Fitting a nanobody to a Butyrivibrio response regulator

How do you cover a surface where greasy side chains lie right beside charged ones? That is the problem posed by our target, a response regulator from an unclassified Butyrivibrio, or possibly one domain of it. Its helices expose aromatic rings and methionines, while nearby acidic groups need either water or a polar partner. Every structure and binding effect I describe is computed, and none is measured.

The target sequence is: MSKKILAVDDSVVETMYLKGFAGKIDDVTFEYAKSHEEAIKLCSQEKFGLILIDECMPDGDAFGLLAAIRELDDLNAKTPAIAMGNPSDFAGEEYLEKTGFANYLEKPVDFYMLKAAISLYSL

Our starting nanobody is: QVQLQESGGGLVQAGGSLRLSCAASGRTDSSPAIGWFRQAPGKEREFVATVSGSGGSTVYADFVKGRFTLSRDNAKNMVYLQMNSLKPEDTAVYYCGASVPTVEDDEVYIDEYWGQGTQVTVSS

Computed backbone of the complex, before any changes:
Amino acid sequence: MSKKILAVDDSVVETMYLKGFAGKIDDVTFEYAKSHEEAIKLCSQEKFGLILIDECMPDGDAFGLLAAIRELDDLNAKTPAIAMGNPSDFAGEEYLEKTGFANYLEKPVDFYMLKAAISLYSL
Amino acid sequence: QVQLQESGGGLVQAGGSLRLSCAASGRTDSSPAIGWFRQAPGKEREFVATVSGSGGSTVYADFVKGRFTLSRDNAKNMVYLQMNSLKPEDTAVYYCGASVPTVEDDEVYIDEYWGQGTQVTVSS
């Protein structure tokens, strides 16, 4: 069964690496959104096993997008989400508990870290 | 061009502890994430844990269940795997590994680097 991953990031370079990594991971399919609006549209149409959200986009922070996705219908209300960003984005006390993200990935996203996160968190 | 060397393996009784070390050296433009993997005889290499380049993020396999802790000292180029409450099923050769992506003609390639491994044997 192929796991469906949504990656939300407007960085051309980061998306290029994510696409390359995705091709090296068995039994996964990635979809990509370059804006919060596009991510919300996709999440209203498809069930994802995992959602990766860049912390720093012009549209807003990752927590805001996750909250919006959770307010849609039941399709992705419980889909696990992982934040991607710089170490300073996650330095706050109890970041995961305060935001509801399952975990976070530091940029630049590492291949072993990505594989592990998909294996452990993706539905 | 990353060189990895594991150390700290040995024989320990069930319930005991070991601390594995992974020394990273060689030419690198950044500190890559370091993963620990293990391979028991007749089995495929399996993921144990990985730590980000900064040391701020870790991911553990489910079977770890809080028994192992990764840490990183970038000043010494060392990654440590503290293994507590060891069980006989933890017996394996433990490898540290790093992956380094490169880009050529808009394609991403992943170069993997592995140490030679260190034996951990847990007796009942």

Numbering is sequential along each chain, with no antibody scheme. At the outset, the binder's CDR3 loop lays Pro101, Val103, Val108 and Ile110 across a target patch that includes Met16, Tyr17, Phe21 and Phe111. Its CDR2 loop hydrogen-bonds to the target's Tyr104 and Glu106, and its framework rings meet target Tyr112 and Ala116. A script picks the substitutions, applying each step to the running best.

1. We begin with the binder carrying A33R and S57E, which is predicted to underperform the running best by a wide margin. The nanobody adopts a different pose. In CDR1, Ala33 rests on target Asp110, whereas the arginine meets target Tyr17 and Pro108. In CDR2, position 57 gives up its hydrogen bond to the target's Tyr104 backbone, and the glutamate lands near target Asp110. Repulsion between the acids may contribute, though we cannot separate the substitutions. Neither is kept.

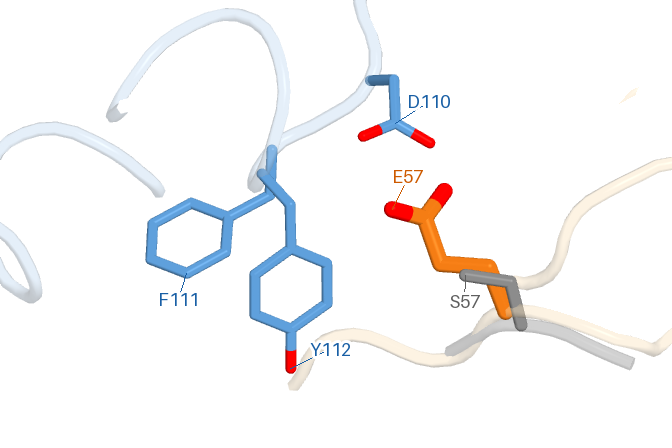
S57E near target Asp110, Phe111 and Tyr112, with the old binder laid onto the new pose, the old side chain gray, the new one orange and target residues blue. Each close-up shows one of several predicted models, with close polar atoms joined by dashes; the discussion ignores those that don't recur across predictions.

2. Here V51T and S52Y, both in CDR2, lower predicted binding. Position 51 has little contact to lose. Tyr52 bonds to the backbone of target Glu106 and reaches target Met113, but binder Ser54, Gly56 and Ser57 lose their hydrogen bonds. Perhaps the bulky ring displaces the loop. We stay with the starting design.

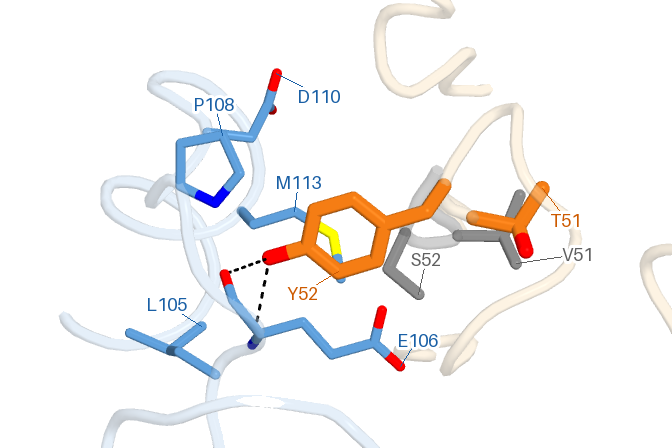
S52Y and V51T beside target Glu106 and Met113.

3. Introducing D106L is expected to leave binding essentially intact. As aspartate or leucine, this CDR3 residue only grazes target Met16, so the added hydrocarbon probably finds little to bury. We keep the aspartate.

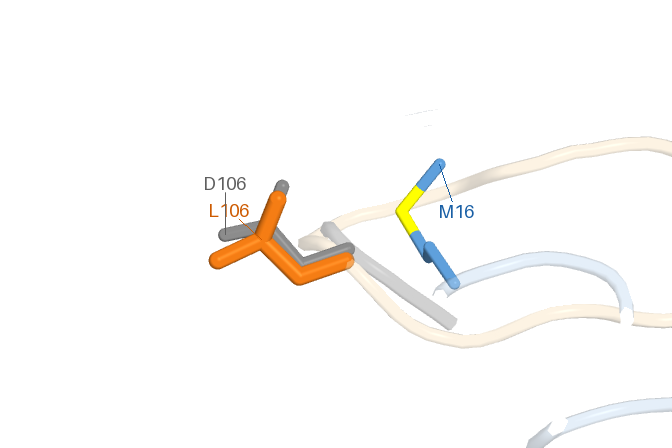
D106L beside target Met16.

4. The modelled grip of the variant with S99T and I110V neither tightens nor loosens appreciably. In CDR3, Thr99 sits against target Phe111 and Tyr112, as the serine does. Val110 loses the isoleucine's contact with target Lys24 but still meets target Phe21 and Phe111. The rings stay covered, which may explain the tolerance. The pair is not carried forward.

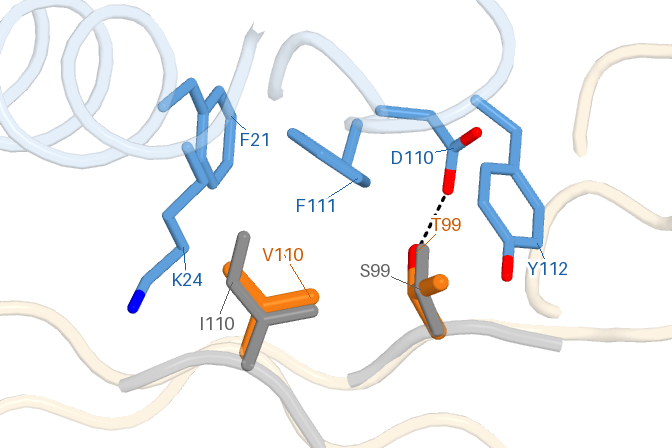
I110V and S99T among target Phe21, Lys24, Phe111 and Tyr112.

5. The model suggests that V59L leaves affinity higher than before. In CDR2, Val59 touches the target's Ala116 and Leu120. Leucine keeps both and adds Met113 and Ala117 on the same helix. Alanines leave room on a helix face, and the longer side chain plausibly fills it, shielding more nonpolar surface from water. This becomes the running best.

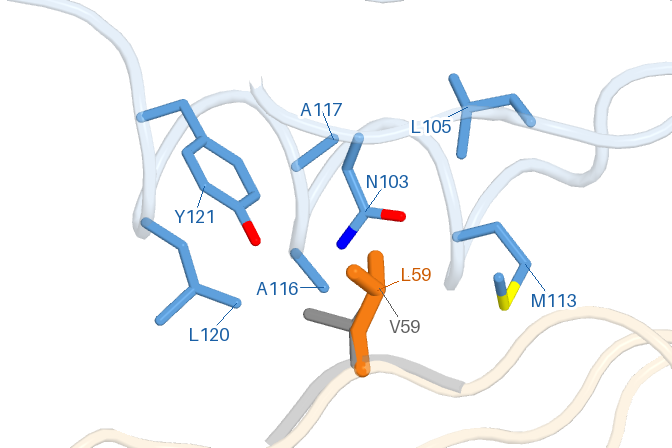
V59L with target Met113, Ala116, Ala117 and Leu120.

6. Now take the binder carrying G56I and A98F, which roughly matches the running best in predicted binding. In CDR2, Gly56 by now only skims the target, while isoleucine leans on target Pro87 and Tyr104. In CDR3, position 98 hardly reaches target Tyr112 with either side chain. Binder Ser54 gains a backbone hydrogen bond to target Glu106, but binder Ser99 leaves target Phe111. Gains and losses may cancel, and we keep neither substitution.

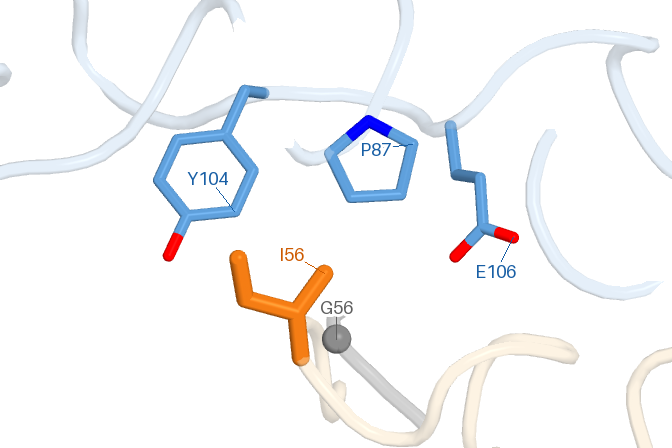
G56I with target Pro87, Tyr104 and Glu106.

7. Here S54P and G56A keep computed binding about steady. Proline lacks the hydroxyl of binder Ser54, so a hydrogen bond to target Glu106 becomes simple contact. Ala56 supplies a backbone bond to that glutamate and touches target Pro87, perhaps compensating. Elsewhere, binder Trp114 slips off target Tyr112. The running best stands.

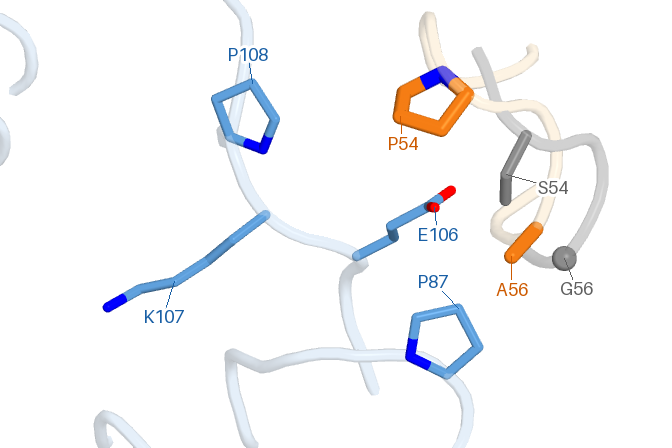
G56A and S54P near target Pro87 and Glu106.

8. Introducing G35W and S57Y is predicted to lower binding sharply. In CDR1, Trp35 presses on target Tyr112, which the glycine scarcely reaches. Tyr57 turns light CDR2 contacts into fuller ones with target Pro87, Phe90, Tyr104 and Glu106, and new backbone hydrogen bonds appear elsewhere. Yet binder Phe37 and Trp114 lose target Tyr112, and binder Ser99 loses target Phe111. The added bulk seems to disrupt existing packing, and we discard the pair.

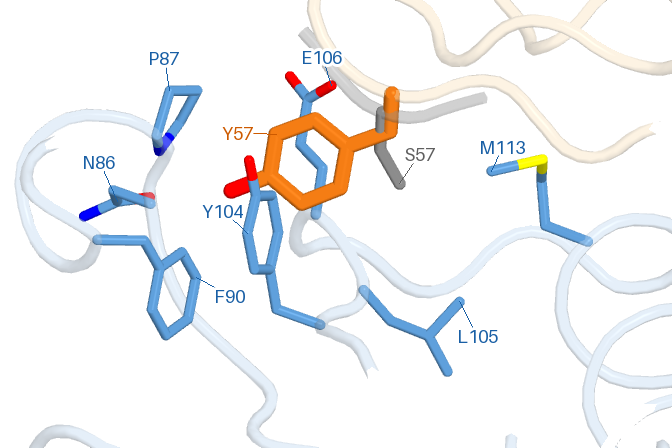
S57Y among target Pro87, Phe90, Tyr104 and Glu106.

9. With G56R and S99G, the predicted grip on the target tightens. Arg56 reaches target Pro87, where the glycine offers no side chain. Gly99 retains only a faint touch on target Phe111 and Tyr112. Meanwhile binder Ala33 gains a backbone hydrogen bond to target Asp110 and contact with target Met113. The nanobody may be settling closer, although neither substitution can claim the credit alone. Both enter the running best.

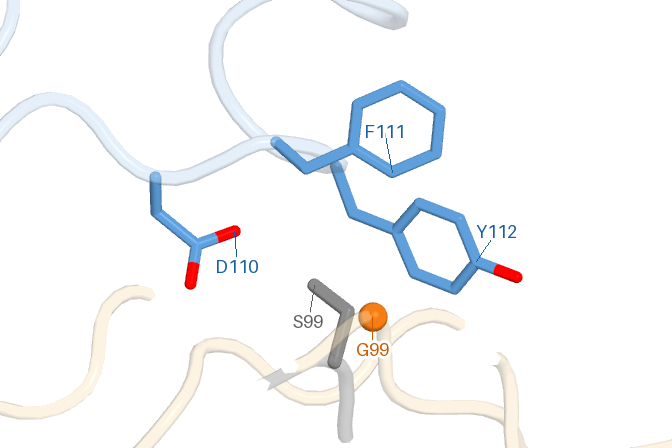
S99G beside target Asp110, Phe111 and Tyr112.

10. The model suggests that D106N leaves affinity about where it was. The amide removes a negative charge from CDR3 but, like the acid, merely brushes target Met16. As with leucine earlier, this position seems too peripheral to matter, and the aspartate stays.

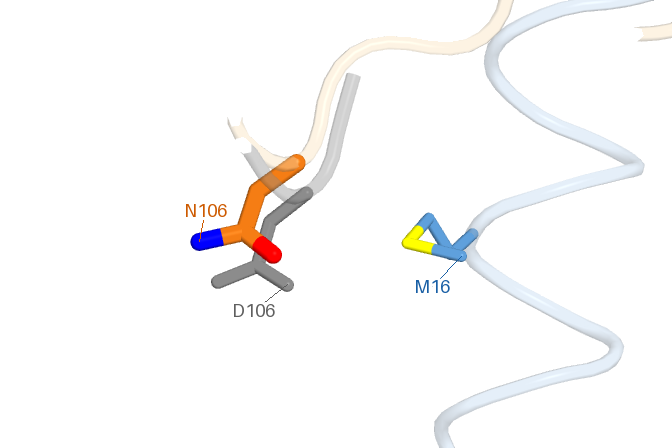
D106N beside target Met16.

11. Consider the binder carrying G35N and V103Y, which underperforms the running best in modelled binding. In CDR3, Tyr103 covers target Met16 and Tyr17, just as valine does. Asn35 moves onto target Tyr112 and, among other shifts, binder Phe37 loses that ring while binder Phe47 loses target Leu120. The echo of step 8 suggests that a side chain at 35 competes with the framework for space. We drop both.

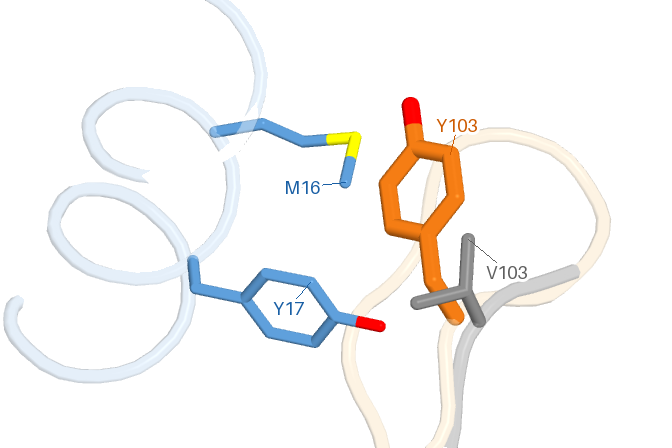
V103Y with target Met16 and Tyr17.

12. Here G35L and G99I lower predicted binding greatly. Both binder glycines lie at the edge of contact with target Tyr112, and two branched side chains might overcrowd that spot. This is only a guess, because the variant has no reliable pose from which to read new contacts. The glycines stay.

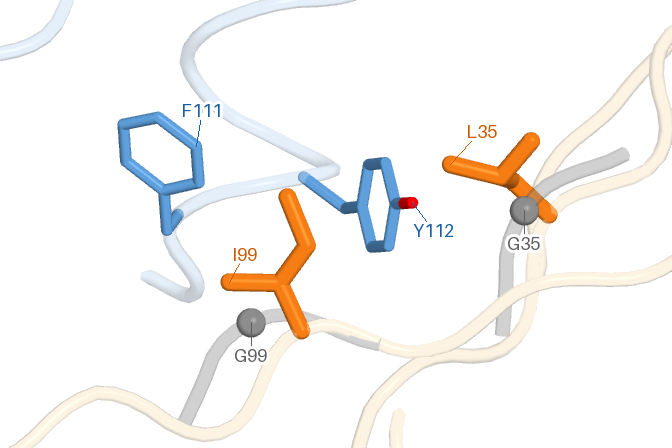
G99I and G35L with target Phe111 and Tyr112.

13. Introducing I110R is expected to weaken binding severely. Binder Ile110 nestles among the target's Phe21, Lys24 and Phe111, whereas the arginine variant cannot be placed with confidence. Since valine is tolerated here, I infer that a long, positive side chain is a poor match for two aromatic rings and a lysine. We retain isoleucine.

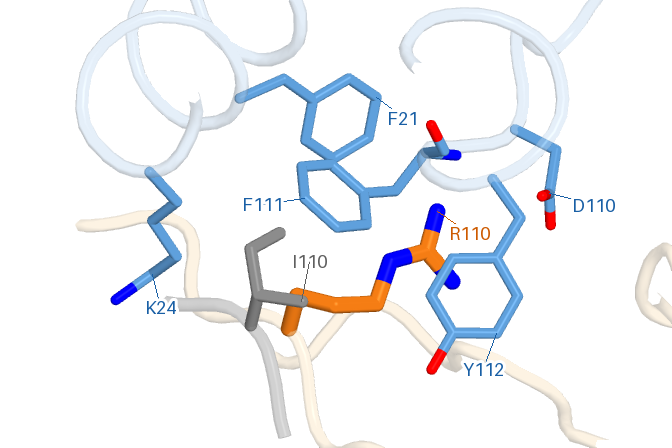
I110R with target Phe21, Lys24 and Phe111.

14. The computed grip of the variant with S57N and L59V loosens. Binder Ser57 now rests on target Glu106, while asparagine bonds to the target's Tyr104 backbone and touches its Met113. Binder Arg56 trades target Pro87 for a backbone bond to target Tyr104. Val59, however, gives up target Met113 and Ala117. Given step 5, shortening the leucine is the likelier cause. We adopt neither.

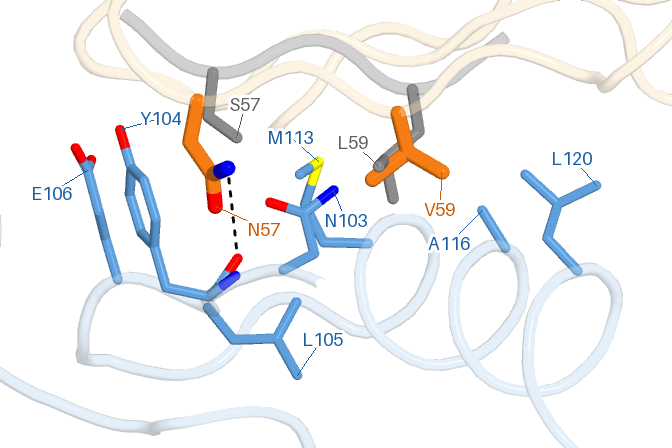
L59V and S57N with target Tyr104, Met113, Ala116 and Leu120.

15. The model puts affinity with T50S at about its previous level. Without the threonine's methyl group, this CDR2 residue largely lets go of target Met113, and other binder contacts with target Met16, Phe21 and Leu120 fall away. In return, target Glu106 gains a salt bridge from binder Arg56 and a hydrogen bond from binder Ser57. Polar gains may offset nonpolar losses. Threonine stays.

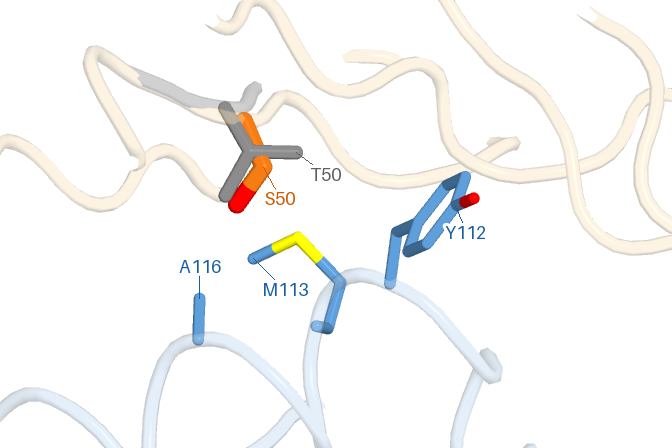
T50S near target Tyr112, Met113 and Ala116.

16. Now take the binder carrying S57N and G99A, which is predicted to outperform the running best. Asn57 again exchanges the serine's contact with target Glu106 for a bond to the target's Tyr104 backbone and contact with its Met113, this time with binder Leu59 in place. Ala99 sets a methyl group against target Phe111 and Tyr112, which glycine hardly reaches. Binder Phe47 loses target Leu120. Either substitution could supply the gain, and both are kept.

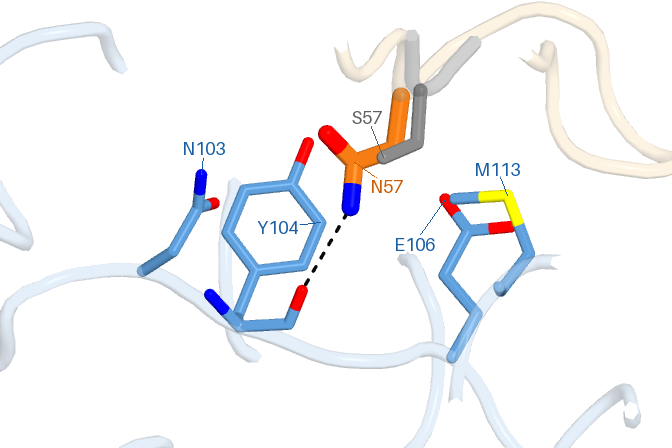
S57N with target Tyr104, Glu106 and Met113.

The best design overall therefore carries G56R, S57N, V59L and S99A relative to the start. It is predicted to bind far better than the starting nanobody, and its interface is modelled with confidence.

Its sequence is: QVQLQESGGGLVQAGGSLRLSCAASGRTDSSPAIGWFRQAPGKEREFVATVSGSGRNTLYADFVKGRFTLSRDNAKNMVYLQMNSLKPEDTAVYYCGAAVPTVEDDEVYIDEYWGQGTQVTVSS

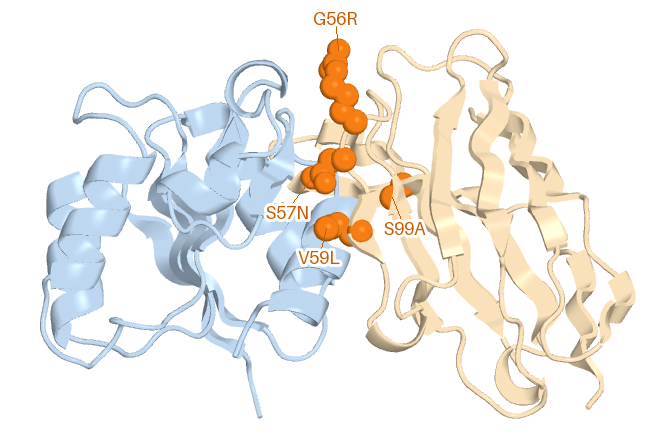
The whole final complex, with the target pale blue, the binder pale orange and the side chains that differ from the start as orange spheres.

So what does this target want from a binder? Over its helices, the predictions favor nonpolar side chains of the right size. The clearest case is leucine at binder position 59, spanning target Met113, Ala116, Ala117 and Leu120. Binder Pro101, Val103 and Val108 cover the helix bearing target Tyr17 and Phe21, while binder position 110 suits isoleucine or valine.

Along the target's strand, they favor compact hydrogen-bonding groups: binder Ser52 and Ser54 for target Glu106, and binder Asn57 for the target's Tyr104 backbone. The favored binder also has Arg56 against target Pro87 and a small residue at 99, although the gains at 56, 57 and 99 all come from paired substitutions.

The predictions argue against arginine at binder position 110. With less certainty, because those changes come in pairs, they also discourage replacing the binder's Gly35, or giving it arginine at 33, tyrosine at 52, glutamate or tyrosine at 57, or isoleucine at 99. They favor modest additions that leave binder Phe37 resting on target Tyr112 and keep CDR2 hydrogen-bonded to the strand.